Antibody Fv design against a bacterial RelE/ParE family toxin

The target was a type II toxin-antitoxin system toxin of the RelE/ParE family: MSFRLEIRDRASDEFIESYLWYEQQRNGLGEEFHDEVEEHFAFLRERPEGFAKWRGPYKKINLKRFPYIIVFRVVKDAVVVFSVFHTRRDPKRWGRRR

The starting Fv, numbered sequentially along each chain: VH: QVQLKESGPGLVAPSQSLSITCTVSGFSLLWTSINWVRQPPGKGLEWLGMINNNGDTTYNSALKSRLSISKDNSKSQVFLKMNSLHTDDTARYYCARKFKDYLLYWGQGTTLTVSS VL: DIQMTQSPASLSASVGETVTITCRASGNIDNNLAWYQQKQGKSPQLLVYYASNLADGVPSRFSGSGSGTQYSLKINSLQPEDFGSYYCQHYYNDRFTFGGGTKLEIK

Structure prediction before any mutation:
Amino acid sequence: MSFRLEIRDRASDEFIESYLWYEQQRNGLGEEFHDEVEEHFAFLRERPEGFAKWRGPYKKINLKRFPYIIVFRVVKDAVVVFSVFHTRRDPKRWGRRR
Amino acid sequence: QVQLKESGPGLVAPSQSLSITCTVSGFSLLWTSINWVRQPPGKGLEWLGMINNNGDTTYNSALKSRLSISKDNSKSQVFLKMNSLHTDDTARYYCARKFKDYLLYWGQGTTLTVSS
Amino acid sequence: DIQMTQSPASLSASVGETVTITCRASGNIDNNLAWYQQKQGKSPQLLVYYASNLADGVPSRFSGSGSGTQYSLKINSLQPEDFGSYYCQHYYNDRFTFGGGTKLEIK
Repeated sequence: MSFRLEIRDRASDEFIESYLWYEQQRNGLGEEFHDEVEEHFAFLRERPEGFAKWRGPYKKINLKRFPYIIVFRVVKDAVVVFSVFHTRRDPKRWGRRR
Repeated sequence: QVQLKESGPGLVAPSQSLSITCTVSGFSLLWTSINWVRQPPGKGLEWLGMINNNGDTTYNSALKSRLSISKDNSKSQVFLKMNSLHTDDTARYYCARKFKDYLLYWGQGTTLTVSS
Repeated sequence: DIQMTQSPASLSASVGETVTITCRASGNIDNNLAWYQQKQGKSPQLLVYYASNLADGVPSRFSGSGSGTQYSLKINSLQPEDFGSYYCQHYYNDRFTFGGGTKLEIK
């Protein structure tokens, strides 16, 4: 049975910032990032309990091509996504350097 | 590329209902809220309401009794419905994608004329 | 709810002039204020966010300032493409509020 997916505002803002940054690097790269994130959402909705805890009550899943993790919790019948987090750098200043 | 496109009936008689569709491309509706804003001819912007990424809605208090916003995530569509139209509802209607505390991407807007 | 009062409602100016548009909030908004430009027949576009930060691609002749309840958008050395309408905007608790707008016309 698939879990319902909820995405918190912080995660949405983080995703949008990263998407736009990748689009500035190469047309279509943000779309590849989006597609990989959505692919991982499909895995999370099917078996969210199969991932190890990361910090406190949070679990994570690593992206393959992009240095990001998806930070989430399982709450009742939903996977709640709290962050789409860059594992190596602080993305808040990254989009301005190119 | 991120795009929003509004589509609606163009012309509607008074006392009837409006339905406008915002079609969103780029990334899915799971990632952001969609806001509706209208602009009467020669006048300013008026925020109507929003639907967030989880489906929760908030409405302009003055219009709340007449407004309904809904979405279909699988079709990437957001719907604005407004009942009991009158000529003062004549305006250009925009959908816009929220980013943080501001509206970053806007559709081109669609014009609604309410006239006999 | 916070009210946004924008002035002037209209303004005529020549190319090369410096103009200032103001926006007053009915209570402290703690710099959570944006400015939008709308050219005739087009959708609004973000110019300034969080009172003073220029959005990507906005010319440096635009600047935002203010704090508390009083905010301004300044346009130095007006260019022909700057004529149009300008709106301030506040956001709080899932609600957007726009100022009444300022129409900037060529003299």

All structures and binding outcomes here came from prediction, and none was measured.

The first candidate, VH T32K+N53K+F99L, made the modelled interaction much weaker than in the starting design, the initial reference. There, VH N53 (CDR-H2) hydrogen-bonded to the backbone of target I7, VH F99 (CDR-H3) lay against target D13, I16 and E17, and VH T32 (CDR-H1) grazed target S12. The candidate had no reliable pose, so the cause was unclear.

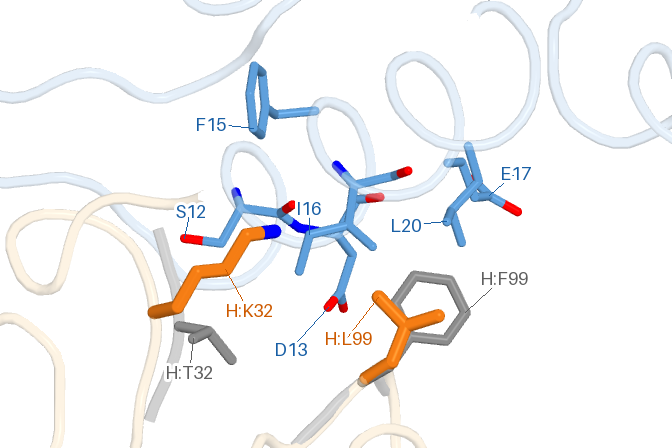
VH F99L and T32K overlaid on the reference pose near target S12, D13, I16 and E17, with old side chains gray, new ones orange and target residues blue. Dashes in these pictures mark polar contacts in a single prediction; a bond that most other predictions lack is treated as absent in the text.

With VH N54T+F99S+Y105N, the modelled interaction weakened sharply, and no dependable pose emerged. VH N54 had also bonded to the target I7 backbone, and VH Y105 in CDR-H3 had covered target L20. Trading two aromatic rings for small polar groups plausibly removed useful packing.

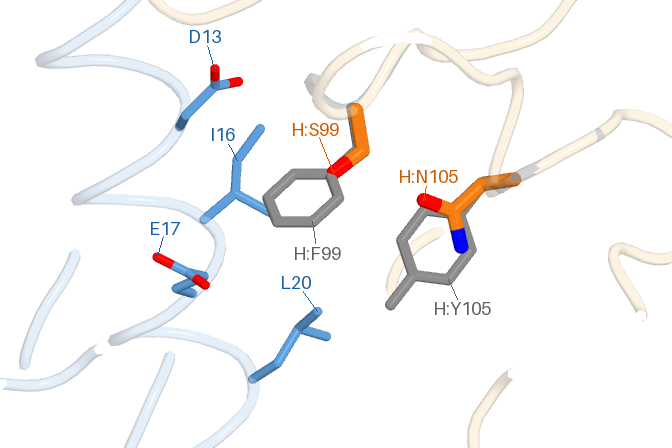
VH F99S and Y105N overlaid on the reference pose beside target D13, I16, E17 and L20.

VH L30D+N53Y+F99L gave a far weaker modelled interaction. The Fv could not be placed with confidence. VH L30 in CDR-H1 had sat loosely by target L5, I7 and E38, an unpromising mix of hydrophobic and acidic neighbours for aspartate, though the other two mutations also replaced contacting residues.

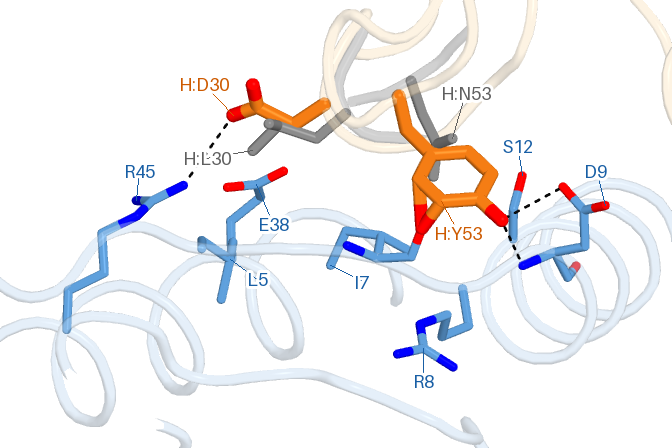
VH N53Y and L30D near target L5, I7, S12 and E38.

The modelled interaction became much weaker with VH N53G+N54T+L104N, leaving the pose uncertain. VH L104 in CDR-H3 had no stable target contact, whereas both asparagines had bonded to the backbone of target I7. Losing their amides beside that strand was a likely explanation.

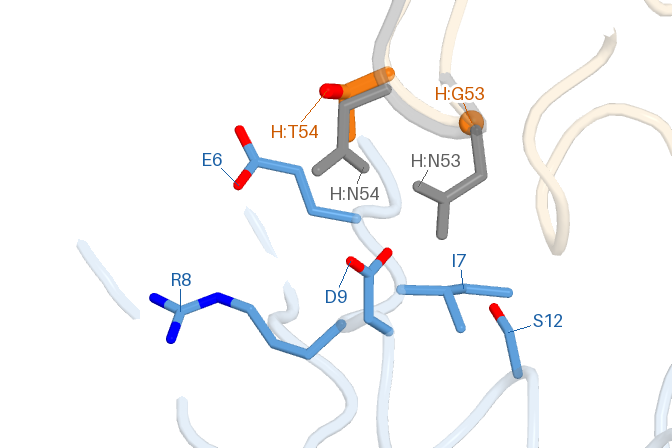
VH N54T and N53G overlaid on the reference pose along target E6, I7 and R8.

VH S28E+K98S+F99W weakened the modelled interaction greatly. No trustworthy pose was found. VH S28 in CDR-H1 had hydrogen-bonded to target E38, which could repel a glutamate. The candidate also removed a positive charge near target D9, at VH 98 in CDR-H3, and enlarged the ring at VH 99.

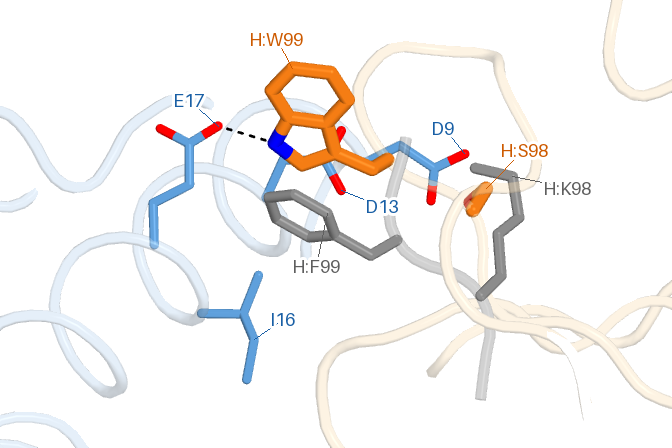
VH F99W and K98S with target D9, D13, I16 and E17.

For VH T32P+F99Y, the modelled interaction was weaker. The proline brushed target S12 as threonine had. The tyrosine gained a hydrogen bond to target E17 but no longer packed against target I16, and VH F27 lost target H34. The new bond may not have repaid the lost packing.

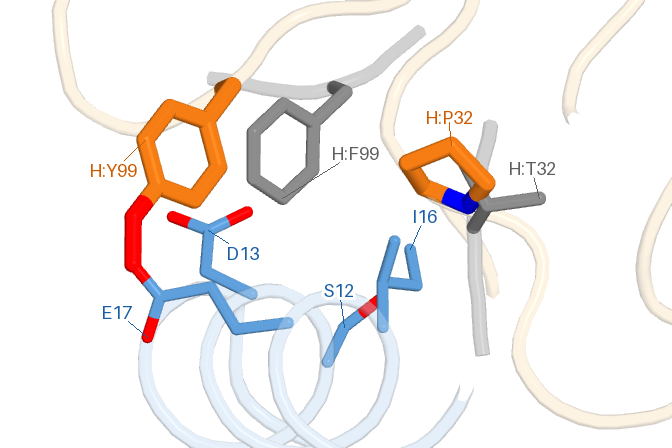
VH F99Y and T32P beside target S12, D13, I16 and E17.

VH G26P+L30T+W31L, all in CDR-H1, strengthened the modelled interaction and became the reference. VH P26 rested on target Y19, which glycine had only skimmed, while VH T30 remained peripheral. Leucine at VH 31 kept tryptophan's packing with target S12, F15 and F41 but lost its other contacts, including a hydrogen bond to target E38. Elsewhere, VH R97 in CDR-H3 gained a salt bridge to target D13 and packing against target I16. These gains, perhaps with a stiffer loop, may have outweighed the losses.

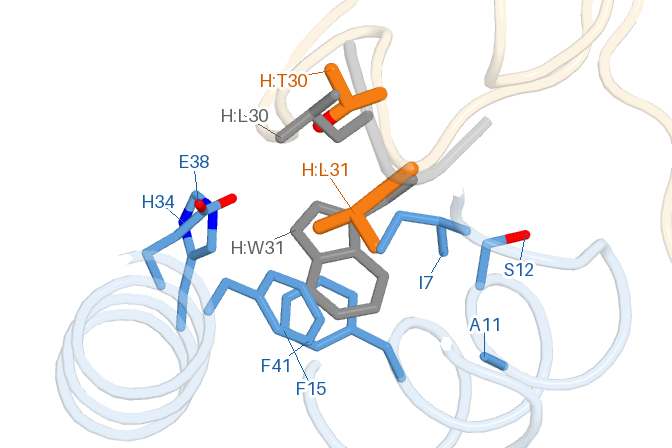
VH W31L and L30T among target I7, S12, F15, E38 and F41.

Against this reference, VH P26G+K98R+D101S left the modelled interaction much weaker. VH R98 formed salt bridges with target D9 and D13, where lysine had reached only D9, but VH R97 lost its own bridge to D13 and VH N53 lost a bond to target S12. Glycine swapped the packing on target Y19 for a backbone hydrogen bond. Neither residue at VH 101 held a target contact, and the contacts did not clearly account for so large a drop.

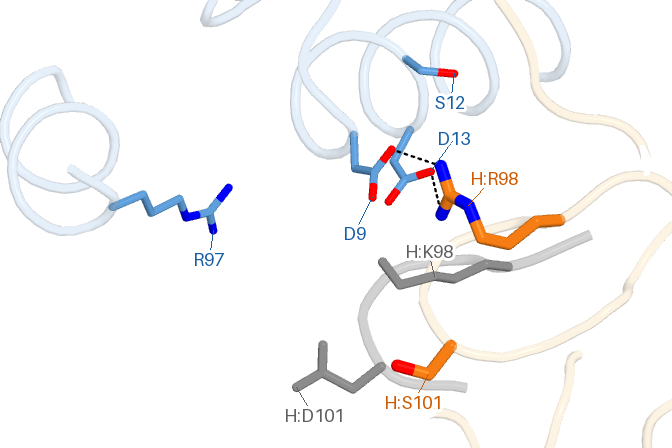
VH K98R and D101S with target D9, S12, D13 and R97.

Combining VH N53R+N54W with VL Y50F produced a far weaker modelled interaction and no credible pose. The asparagines had bonded to the target I7 backbone, with VH N53 also reaching target S12, and bulkier residues may not have fitted there. VL Y50 in CDR-L2 had packed against target R98, and the effect of removing its hydroxyl could not be separated.

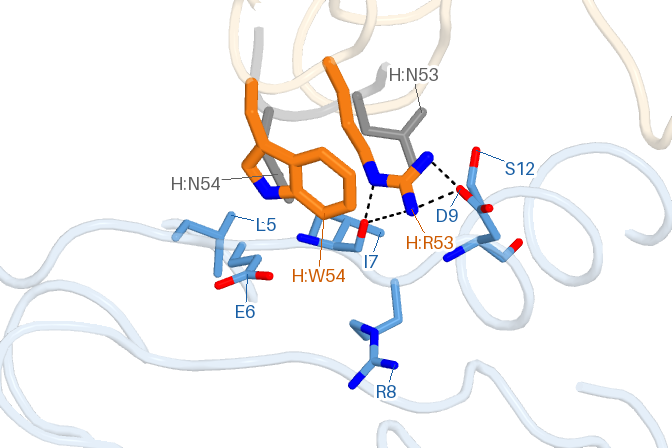
VH N53R and N54W along target E6, I7, R8 and S12.

The modelled interaction grew stronger with VH T30L+L31Y+K98R, which became the reference. VH Y31 added packing against target I7 and E38 to leucine's contacts and hydrogen-bonded to target H34 and E38. A ring with a polar tip seemed to suit this hydrophobic patch and its polar rim. VH R98 again bridged target D9 and D13, while VH L30 made only light contact. The gain came although VH N53 lost its bond to target S12 and VH N54 its bond to target I7. K98R had now appeared in both a weaker and a stronger candidate, so its own contribution stayed uncertain.

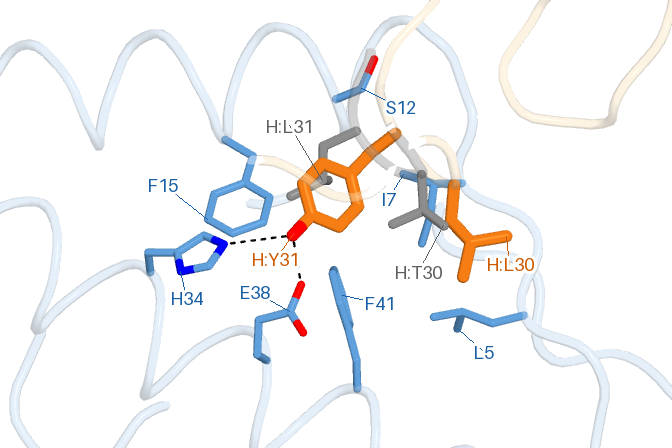
VH L31Y and T30L among target I7, S12, F15, H34, E38 and F41.

VH T32N+N54Q made the modelled interaction stronger and was carried forward as the reference. Glutamine kept the packing against target E6 and restored the bond to the target I7 backbone, possibly through its longer reach. VH N53 regained target S12, and VH N32 just reached target I16. VH Y31 gave up its bond to target H34 and some packing, but stayed bonded to target E38.

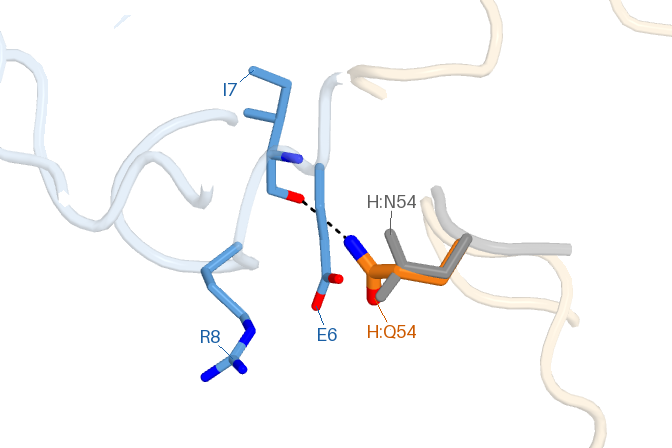
VH N54Q beside target E6, I7 and R8.

A much weaker modelled interaction followed from VH R97E+F99M. Methionine kept the contacts with target D13 and E17 and added target I16. Glutamate, however, abolished the salt bridge from VH 97 to target D13, and VH N53 lost its bond to target S12. Reversing a charge beside this acidic helix was the likelier cause.

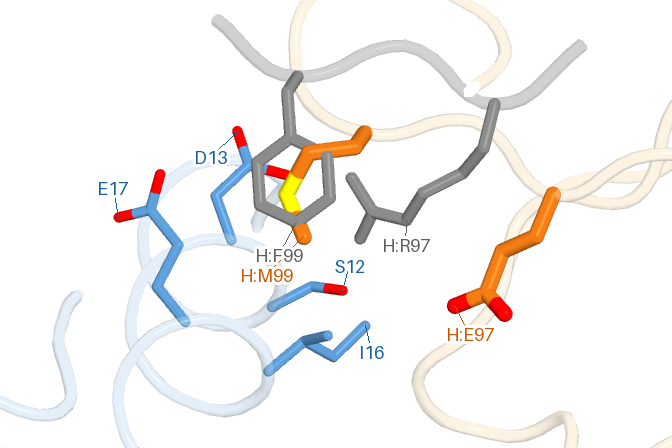
VH F99M and R97E with target S12, D13, I16 and E17.

With VH Y31L+S33Q+Q54N, the modelled interaction got weaker. Leucine gained target S12 but lost the packing against target F41 and the hydrogen bond to target E38. VH Q33 only grazed target D9, and VH N54 made the same contacts as glutamine, pointing to position 31 as the probable cost.

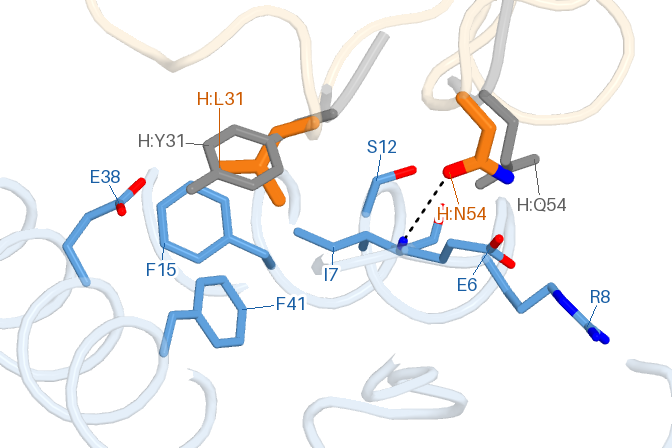
VH Y31L and Q54N with target E6, I7, F15, E38 and F41.

VH P26G+Y31L+D56E weakened the modelled interaction. Leucine again missed target F41 and E38. VH P26 had held no stable contact in this reference, its replacement only brushed target H34, and VH 56 in CDR-H2 stayed off the target. A new salt bridge from VH K100 to target E17 did not compensate. The repeated loss supported tyrosine over leucine at VH 31, though neither candidate isolated that mutation.

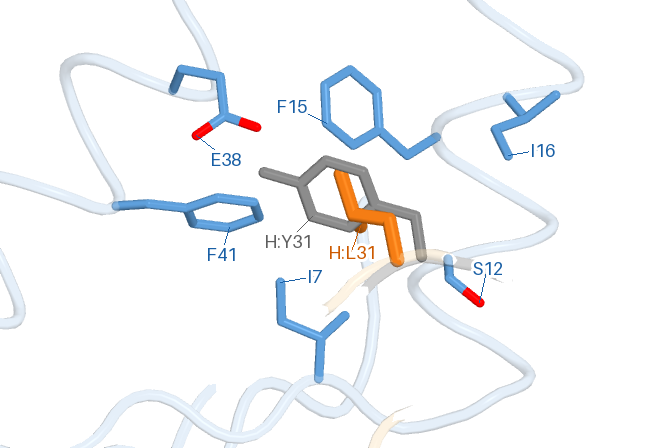
VH Y31L among target I7, S12, F15, E38 and F41.

The modelled interaction was far weaker for VH Y31M+N32R+F99L, which had no reliable pose. Both interface rings became flexible aliphatic chains, and the polar tip that had bonded to target E38 was gone. A long arginine also replaced the asparagine next to target I16. Any of these could have contributed.

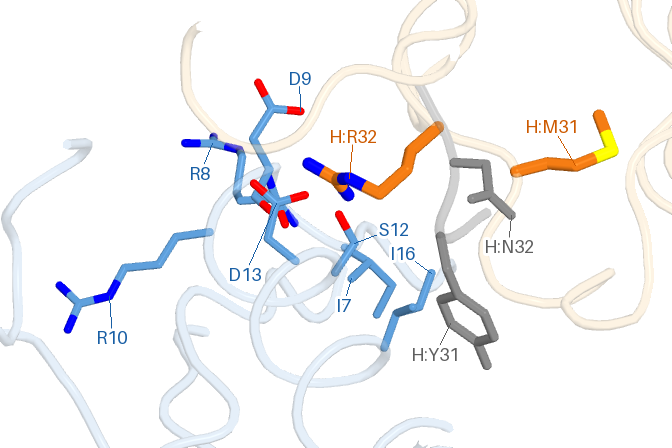
VH Y31M and N32R overlaid on the reference pose near target I7, S12, D13 and I16.

VH L30D+Y31W+K100E made the modelled interaction much weaker. Tryptophan kept tyrosine's contacts and added target S12 and V37, VH D30 still grazed target I7, and VH E100 in CDR-H3 kept its backbone bond to target D13. Lost contacts at these positions therefore did not explain the result. Two new carboxylates facing an acidic surface were a plausible cause.

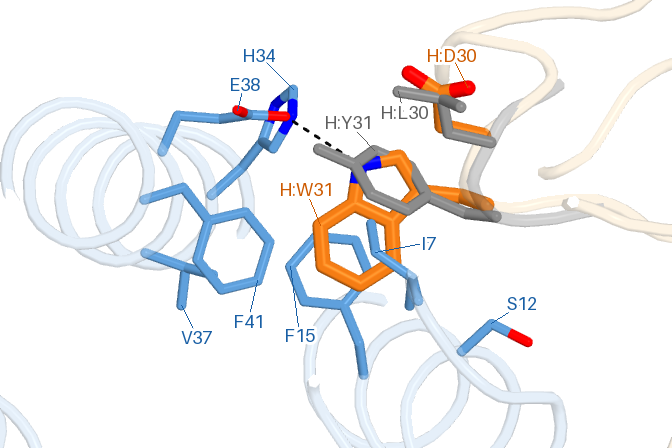
VH Y31W and L30D among target I7, F15, V37, E38 and F41.

For VH Y31D+R97L+D101T, the modelled interaction weakened considerably. The pose shifted, and VH D31 lost target F41 and set a negative charge beside target E38, where tyrosine had made a hydrogen bond. VH L97 could not bridge to target D13, and VH T101 lost a faint contact with target R98. Repulsion and the missing salt bridge probably outweighed new contacts elsewhere, including VL D56 with target Q24.

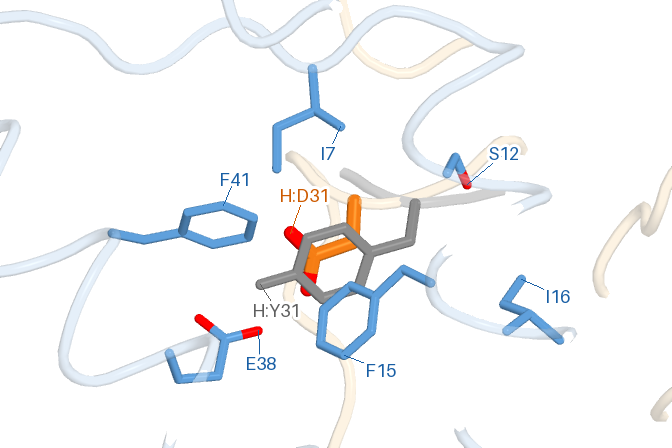
VH Y31D with target I7, S12, F15, E38 and F41.

The best design was the reference reached with VH T32N+N54Q. It differed from the start by VH G26P+W31Y+T32N+N54Q+K98R, and its modelled interaction was much stronger, with moderate confidence in the interface: VH: QVQLKESGPGLVAPSQSLSITCTVSPFSLLYNSINWVRQPPGKGLEWLGMINNQGDTTYNSALKSRLSISKDNSKSQVFLKMNSLHTDDTARYYCARRFKDYLLYWGQGTTLTVSS VL: DIQMTQSPASLSASVGETVTITCRASGNIDNNLAWYQQKQGKSPQLLVYYASNLADGVPSRFSGSGSGTQYSLKINSLQPEDFGSYYCQHYYNDRFTFGGGTKLEIK

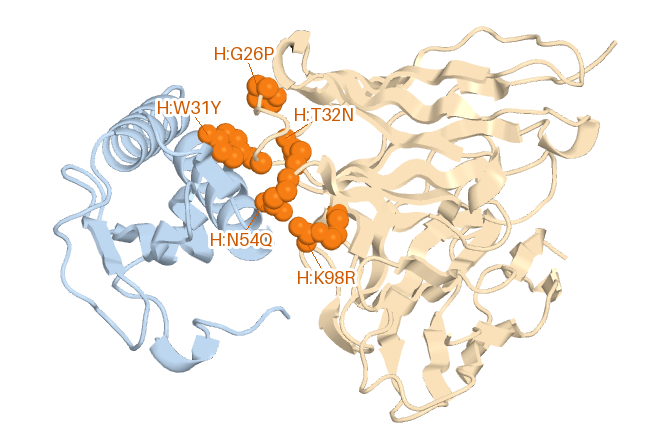
The whole final complex, with the target pale blue, the binder pale orange and side chains that differ from the start as orange spheres.

The predictions favored an interface carried mainly by VH, although mutations always came in groups and single-position preferences remain inferences. In CDR-H1, they favored tyrosine at VH 31, packing against target I7, F15 and F41 and bonding to target E38. VH F27, never mutated, covered target I16, Y19 and H34. In CDR-H2, they favored amides, with asparagine at VH 53 and glutamine or asparagine at VH 54 bonding to the target I7 backbone.

In CDR-H3, the predictions favored positive charge toward target D9 and D13, supplied by VH R97 and R98, alongside VH F99 against target D13 and E17 and the VH K100 backbone bonded to D13. VL contributed Y50 against target R98, while VL D94 remained close to the like charge of target D9, an untested liability. The changes to avoid were new acidic residues at VH 28, 30, 31, 97 or 100 and replacement of VH N53, R97 or F99, since every candidate carrying one had a weaker modelled interaction.